Student: The target is the plasmid stabilization system protein ParE from Flavobacterium.

Target sequence: MRKLVLTTLARENLKDVFEFIEAEFGVNSRVKFANKVSKSLNLIVKNPELFPKSELNIRIHKCVITKQSTLYYTYTIKEIKVLSVFDTRQNPSKIKKFI

Starting nanobody: EVQLVESGGGLVQAGDSLRLSCTASGRTFSEATMAWFRQAPGKEREFVSVIWRSDGDTDYADSVRGRFSISADSAKNTVYLQMNSLKPEDTAVYYCAVLELSVRATAGEPEQYDHWGQGTQVTVSS

Structure prediction before any mutation:
């Protein structure tokens, strides 16, 4: 029905999180995380209104994947667009905020 | 580093069969979307077939449905494309691609795949 598009930023975000999890916790942990992301994306395709709207923008939805990882997306009649994936373990901007 | 290597291409006659293989190295893709695309000279890269490693489901472009079959070896990071009843129109470089998520709605979109092989030539003479 709707096609799903991951933006360049979202793909880079996921790659960074996958690499971090594999390095810190091993291949099995990365595979489990990828499974959670995949299941969440497939649910979003079936019902884009399933997950709550972001406080930042009423057109942007927020899907919590784990305690550490959140995925942001928007959608139209024809497509779902994954805008970014935020993971607190991958966030060097926390360090930048203290400066 | 992830690498994909295609093999099994060659020159055959119309009506023949070929089996292509794609072996991934550098990472295990048990939760992946793996696909075959092809590109004839002067044409855009087009979708051929996909397998979702999470549940083994598959899909095909209409031009190859019923003639081609995609499968995967769960013990190895290898995906196969069995091509039967080959036609001259199937002549192309065949590419293997992987997206490291098992997502159905992206299968036909080449820009959505993370890794690509170098390709293997299939030539079907009339």
């Amino acid at each position: 029905m709707r096609k799903l598009v991951l933006t360049t930023l979202a793909r880079e975000n996921l790659k960074d999180v996958f690499e971090f999890i594999e390095a810190e916790f091993g291949v099995n942990s990365r595979v489990k995380f990828a499974n959670k992301v995949s299941k969440s994306l497939n649910l979003i395709v079936k019902n884009p209104e399933l997950f709550p709207k972001s406080e930042l923008n009423i057109r942007i939805h927020k899907c919590v994947i784990t305690k550490q990882s959140t995925l942001y997306y928007t959608y139209t009649i024809k497509e779902i667009k994954v805008l970014s994936v935020f993971d607190t373990r991958q966030n060097p901007s926390k360090i930048k905020k203290f400066i | 580093e992830v690498q994909l290597v295609e093999s099994g291409g060659g020159l055959v006659q119309a009506g023949d069969s070929l089996r292509l293989s794609c072996t991934a190295s550098g990472r295990t893709f048990s939760e992946a979307t793996m696909a075959w695309f092809r590109q004839a000279p002067g044409k855009e890269r087009e979708f051929v077939s996909v397998i979702w490693r999470s549940d083994g489901d598959t899909d095909y472009a209409d031009s190859v449905r019923g003639r081609f079959s995609i499968s995967a070896d769960s013990a190895k990071n290898t995906v196969y494309l069995q091509m039967n009843s080959l036609k001259p129109e199937d002549t192309a470089v065949y590419y293997c691609a992987v997206l490291e998520l098992s997502v159905r709605a992206t299968a036909g979109e080449p820009e959505q795949y993370d890794h690509w092989g170098q390709g293997t030539q299939v030539t079907v003479s009339s």

Tutor: Every structure and outcome here comes from prediction, with no affinity actually measured.

Student: Numbering sequentially along each chain, what does Q112→M + Y113→E do to the nanobody?

Tutor: The modelled interaction gets far weaker. In the starting design, our parent, CDR3 residue Q112 rests against target V5 and hydrogen-bonds to the backbone of target L6, while Y113's backbone bonds to target R11. Methionine lacks glutamine's hydrogen-bonding amide, which may matter, but the mutant cannot be placed reliably.

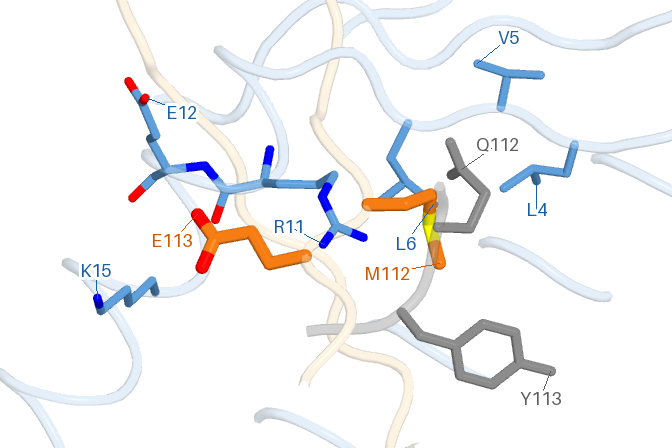
Q112→M + Y113→E on the parent's pose, with old side chains gray, new ones orange, and target residues including V5, L6 and R11 blue. These views use one predicted model apiece and draw its polar contacts as dashes; the text goes by what most predictions agree on, which may be fewer bonds.

Student: What about L99→Y + V103→T + A105→P?

Tutor: It scores far below the parent. L99 only grazes target R11, but V103 lies against target L4 and L41, and A105 nestles among target K3, L4 and V45, pairing backbones with L4. The mutant's pose is uncertain. Threonine's polarity or proline's missing backbone NH could each disturb this patch.

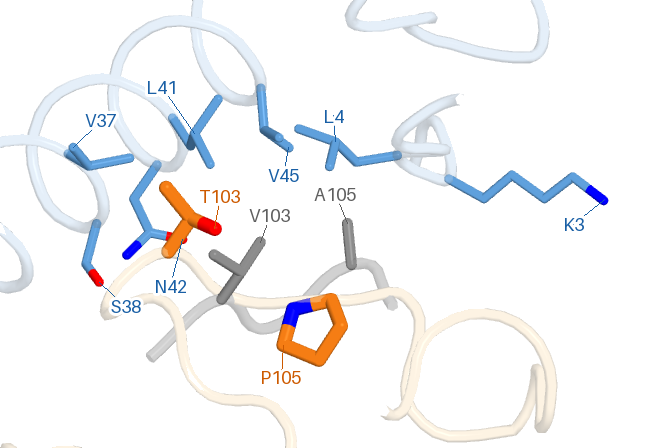
A105→P and V103→T on the parent's pose, near target L4, L41 and V45.

Student: And S30→T + L101→A + S102→G?

Tutor: This is expected to be a weaker binder. Position 30 still brushes target V31, glycine keeps serine's backbone hydrogen bonds to target S38 and N42, and binder E111 gains one to target R11. The likeliest cost is at 101, where alanine is too short to reproduce leucine's packing against target F18 and V37.

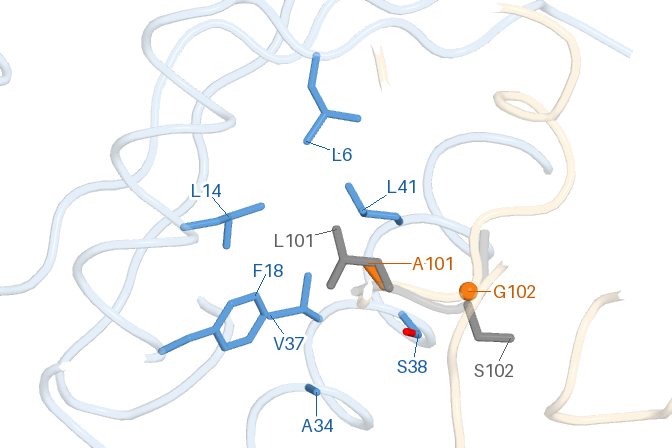
L101→A and S102→G beside target F18, V37 and S38.

Student: How does E31→G + L101→N + E109→Y fare?

Tutor: It falls far below the parent, with no dependable pose. Glycine removes the CDR1 side chain that hydrogen-bonds to target N35, and asparagine brings a polar group to a hydrophobic contact. Either could hurt, whereas E109 has only a faint contact with target K3 to lose.

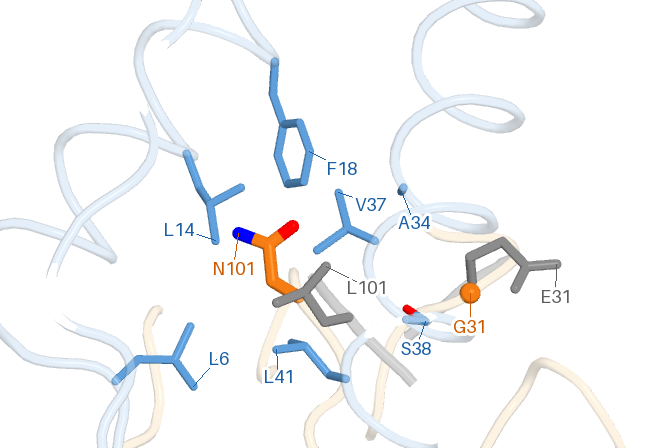
L101→N and E31→G on the parent's pose, with target F18, A34 and V37.

Student: What happens with E100→A + S102→T + Y113→Q?

Tutor: The predicted interaction weakens sharply. In the parent, E100 skims target F18, R30 and A34, while S102 and Y113 bond through their backbones. New side chains might alter the loop's shape, but without a trustworthy pose the cause stays open.

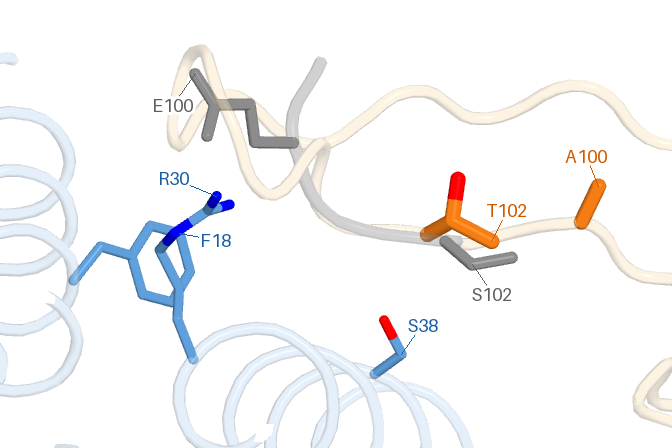
S102→T and E100→A with target F18, R30 and S38.

Student: And E100→Y + E111→S?

Tutor: The modelled interaction gets stronger, and this becomes the parent. Y100 meets the target as lightly as glutamate does, but S111 turns a marginal contact with target R11 into a backbone hydrogen bond. Binder V103 trades target L4 for S38, and binder E109 settles against target K3, while L101 loses target F18 and R104 loses its bond to target N42. The new R11 bond plausibly helps, though neither substitution is tested alone.

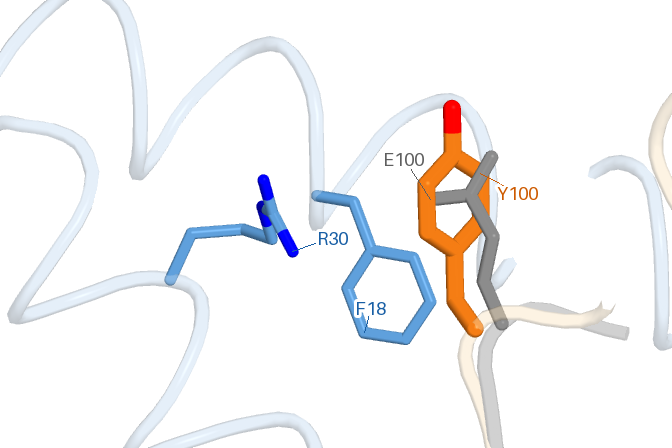
E100→Y beside target F18 and R30.

Student: What does E31→A + L101→F + D114→T do?

Tutor: It scores below the new parent. Where leucine leans on target V37, phenylalanine also reaches L6, L14, F18, S38 and L41. However, E31's hydrogen bond to target N35 and D114's salt bridge to target R11 both vanish. Those losses may outweigh the added packing, or the ring itself may fit poorly.

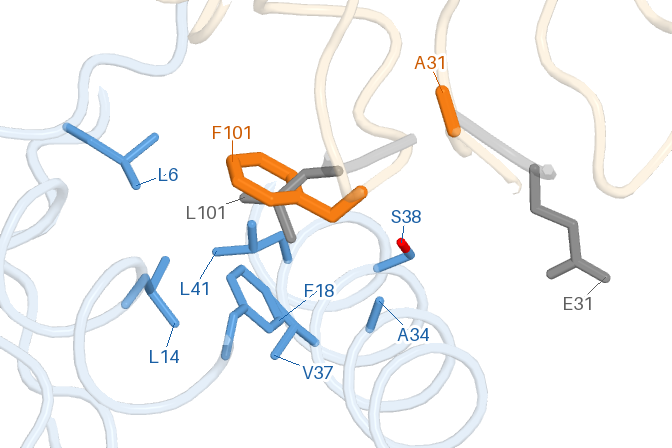
L101→F and E31→A with target L6, L14, F18, V37 and L41.

Student: How about R27→K + S30→E + S111→R?

Tutor: Expect a weaker binder. The parent's R27 forms a salt bridge with target E22, which lysine hardly reaches despite carrying the same charge. E30 makes no lasting contact, and R111 gives up the backbone bond to target R11. Both lost polar links probably contribute.

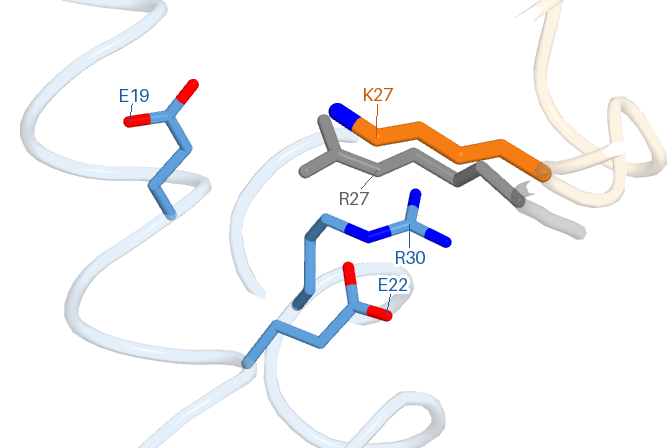
R27→K near target E19, E22 and R30.

Student: And Y100→F + A105→L + Y113→D?

Tutor: The modelled interaction becomes much weaker, and no reliable pose emerges. Phenylalanine merely removes a hydroxyl at a light contact. I would sooner suspect leucine crowding alanine's spot beside target L4, or aspartate unsettling the backbone that meets target R11.

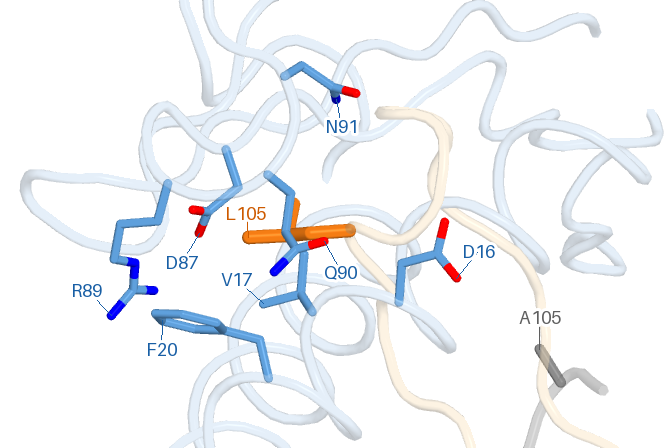
A105→L on the parent's pose, with target residues including D16, V17, F20 and R89.

Student: What comes of E31→Y + Y100→E + G108→R?

Tutor: This mutant scores above the parent and replaces it. Y31 exchanges the hydrogen bond to target N35 for packing on target V31 and A34, a nonpolar helix surface that suits a ring. The restored E100 now forms a salt bridge with target R30, which binder R27 stops leaning on. Position 108 has no steady contact before or after, so the other substitutions are the likelier contributors.

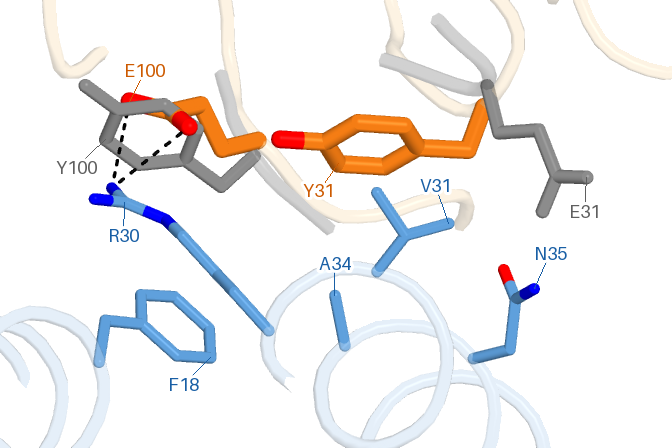
E31→Y and Y100→E with target R30, V31, A34 and N35.

Student: What about R27→A + E109→Y + S111→G?

Tutor: Predicted binding is weaker. A27 loses the salt bridge to target E22, and Y109 only rests against target K3, where this parent's glutamate pairs with its charge. G111 keeps the backbone bond to target R11, so the lost charge pairs seem the better explanation, though nearby packing also changes.

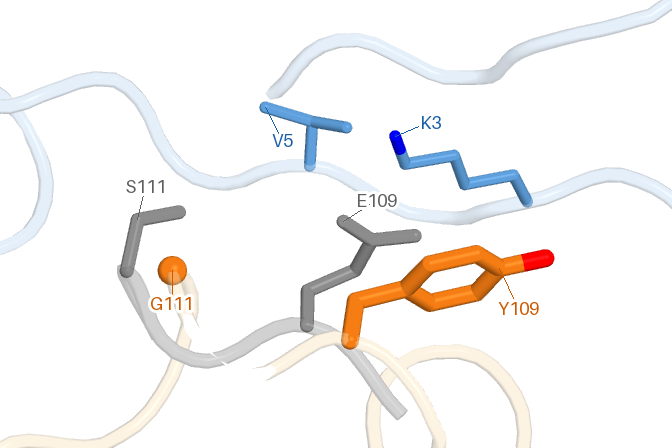
E109→Y and S111→G with target K3 and V5.

Student: And L99→D + Y113→I?

Tutor: It lands far below the parent. D99 gains a salt bridge to target R11 where leucine has no steady contact, but I113 loses its backbone bond to that arginine. The binder shifts, separating its Y31, E100 and L101 from target A34, R30 and V37 respectively. The new contacts apparently cannot repay that rearrangement.

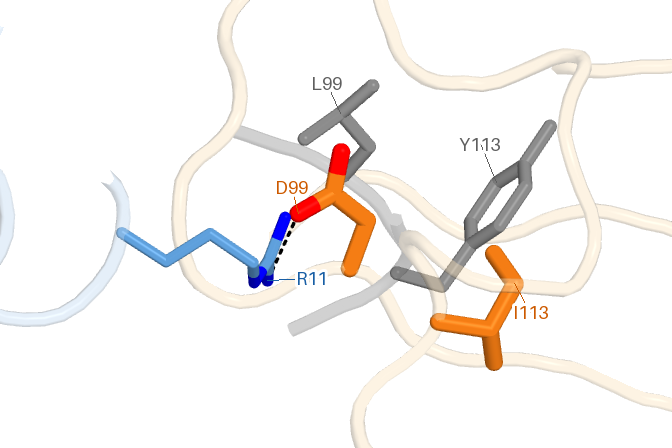
L99→D + Y113→I around target R11.

Student: How does E100→P + S102→V turn out?

Tutor: It is expected to be a much weaker binder. P100 touches target F18 but forfeits the salt bridge to target R30, while V102 retains the backbone bonds to target S38 and N42. Besides the lost charge, proline and a branched side chain may strain the loop.

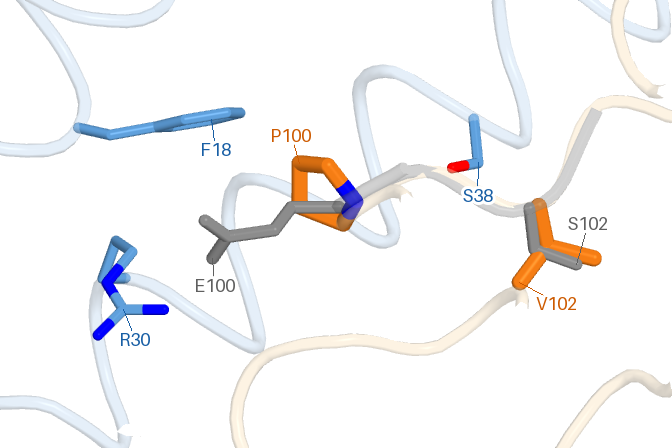
S102→V and E100→P beside target F18, R30 and S38.

Student: What does E100→D + A105→I + E109→F give?

Tutor: A far weaker modelled interaction, with a pose too uncertain to read. Phenylalanine cannot keep E109's salt bridge to target K3, aspartate may fall short of target R30, and isoleucine adds bulk where A105 approaches the target backbone.

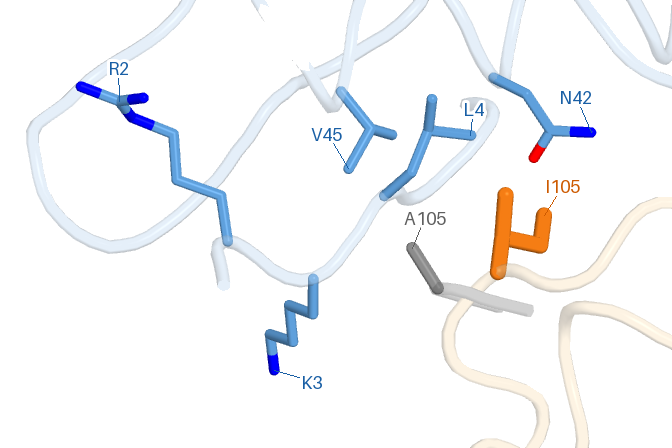
A105→I on the parent's pose, near target K3, L4 and V45.

Student: And E109→R + S111→E + Q112→Y?

Tutor: That scores far below the parent. R109 puts a positive charge beside target K3, replacing attraction with likely repulsion. E111 loses the bond to target R11, and Y112 loses glutamine's hold on target V5 and L6. Binder A105's backbone pairing with target L4 also goes, suggesting that the grip along this strand loosens.

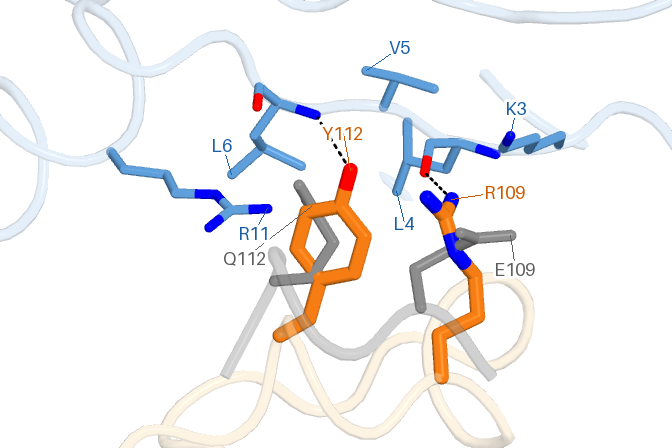
Q112→Y and E109→R along target K3, L4, V5 and L6.

Student: What happens with S102→D + V103→I + A105→R?

Tutor: The predicted interaction gets much weaker. In a shifted pose, D102 loses the bonds to target S38 and N42, and I103 only skims the hydrophobic surface. R105 hydrogen-bonds to target N42 but no longer pairs backbones with target L4. This stretch seems to need compact residues.

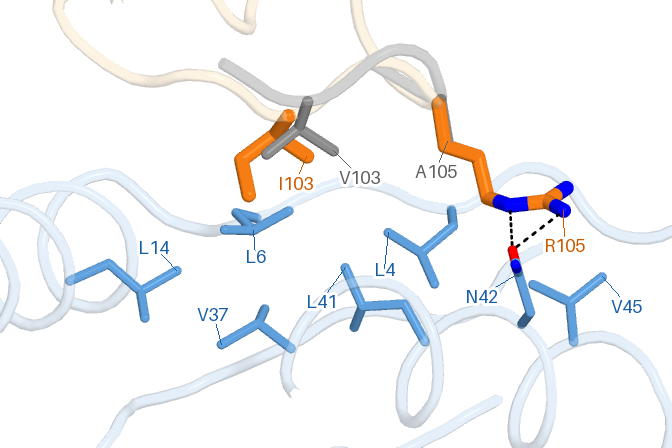
A105→R and V103→I near target L4, L41, N42 and V45, with the parent laid onto the mutant's pose.

Student: How about V103→A + S111→P?

Tutor: A much weaker binder is predicted, so the parent stays. Alanine loses valine's packing against target S38 and L41, while P111 preserves the backbone bond to target R11. That points toward position 103, although proline's rigidity may also cost something.

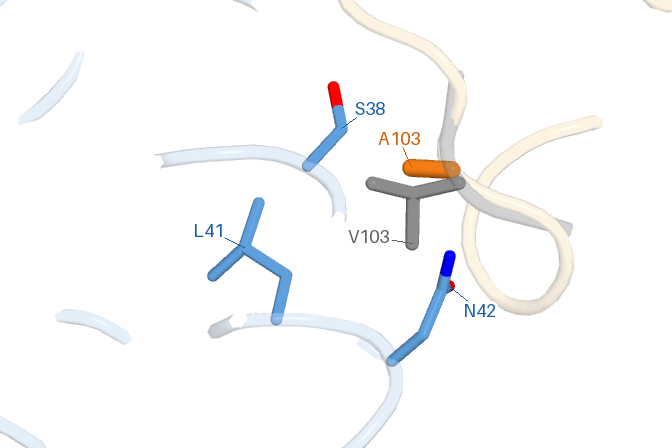
V103→A beside target S38, L41 and N42.

Student: Where does that leave the design?

Tutor: The best overall carries E31→Y + G108→R + E111→S, with position 100 back to its original glutamate. It is expected to be a far stronger binder than the start, and its interface is confidently predicted.

Final sequence: EVQLVESGGGLVQAGDSLRLSCTASGRTFSYATMAWFRQAPGKEREFVSVIWRSDGDTDYADSVRGRFSISADSAKNTVYLQMNSLKPEDTAVYYCAVLELSVRATAREPSQYDHWGQGTQVTVSS

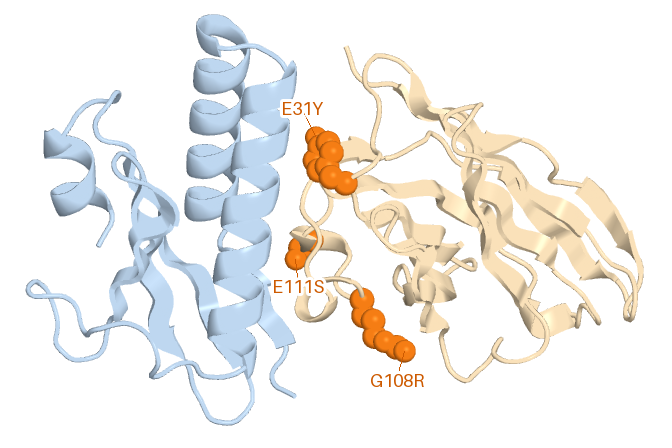
The final complex, with the target pale blue, the binder pale orange and side chains that differ from the start as orange spheres.

Student: So what does ParE want from a binder?

Tutor: The predictions favor a CDR3 fitted closely against the target's strand and helices, though the substitutions come in groups, so individual preferences are inferred. They favor medium-sized aliphatic residues, with L101 on target V37 and V103 on target S38 and L41. Small side chains suit S102 and A105, whose backbones bond to target S38 and N42 and to target L4 respectively. Binder T106 also rests on L4, Q112 offers an amide to the backbone of target L6, and in CDR1 an aromatic Y31 covers target V31 and A34.

Around that core they favor complementary charges: binder R27 with target E22, E100 with target R30, E109 with target K3, and D114 with target R11. That arginine also meets the backbones of binder S111 and Y113, and every mutant replacing this tyrosine scores far lower.

They disfavor bulk at 102 or 105, shrinking or adding polarity at 101 or 103, and removing or reversing the paired charges. Extra packing or a new salt bridge can still accompany weaker predicted binding when established contacts are lost.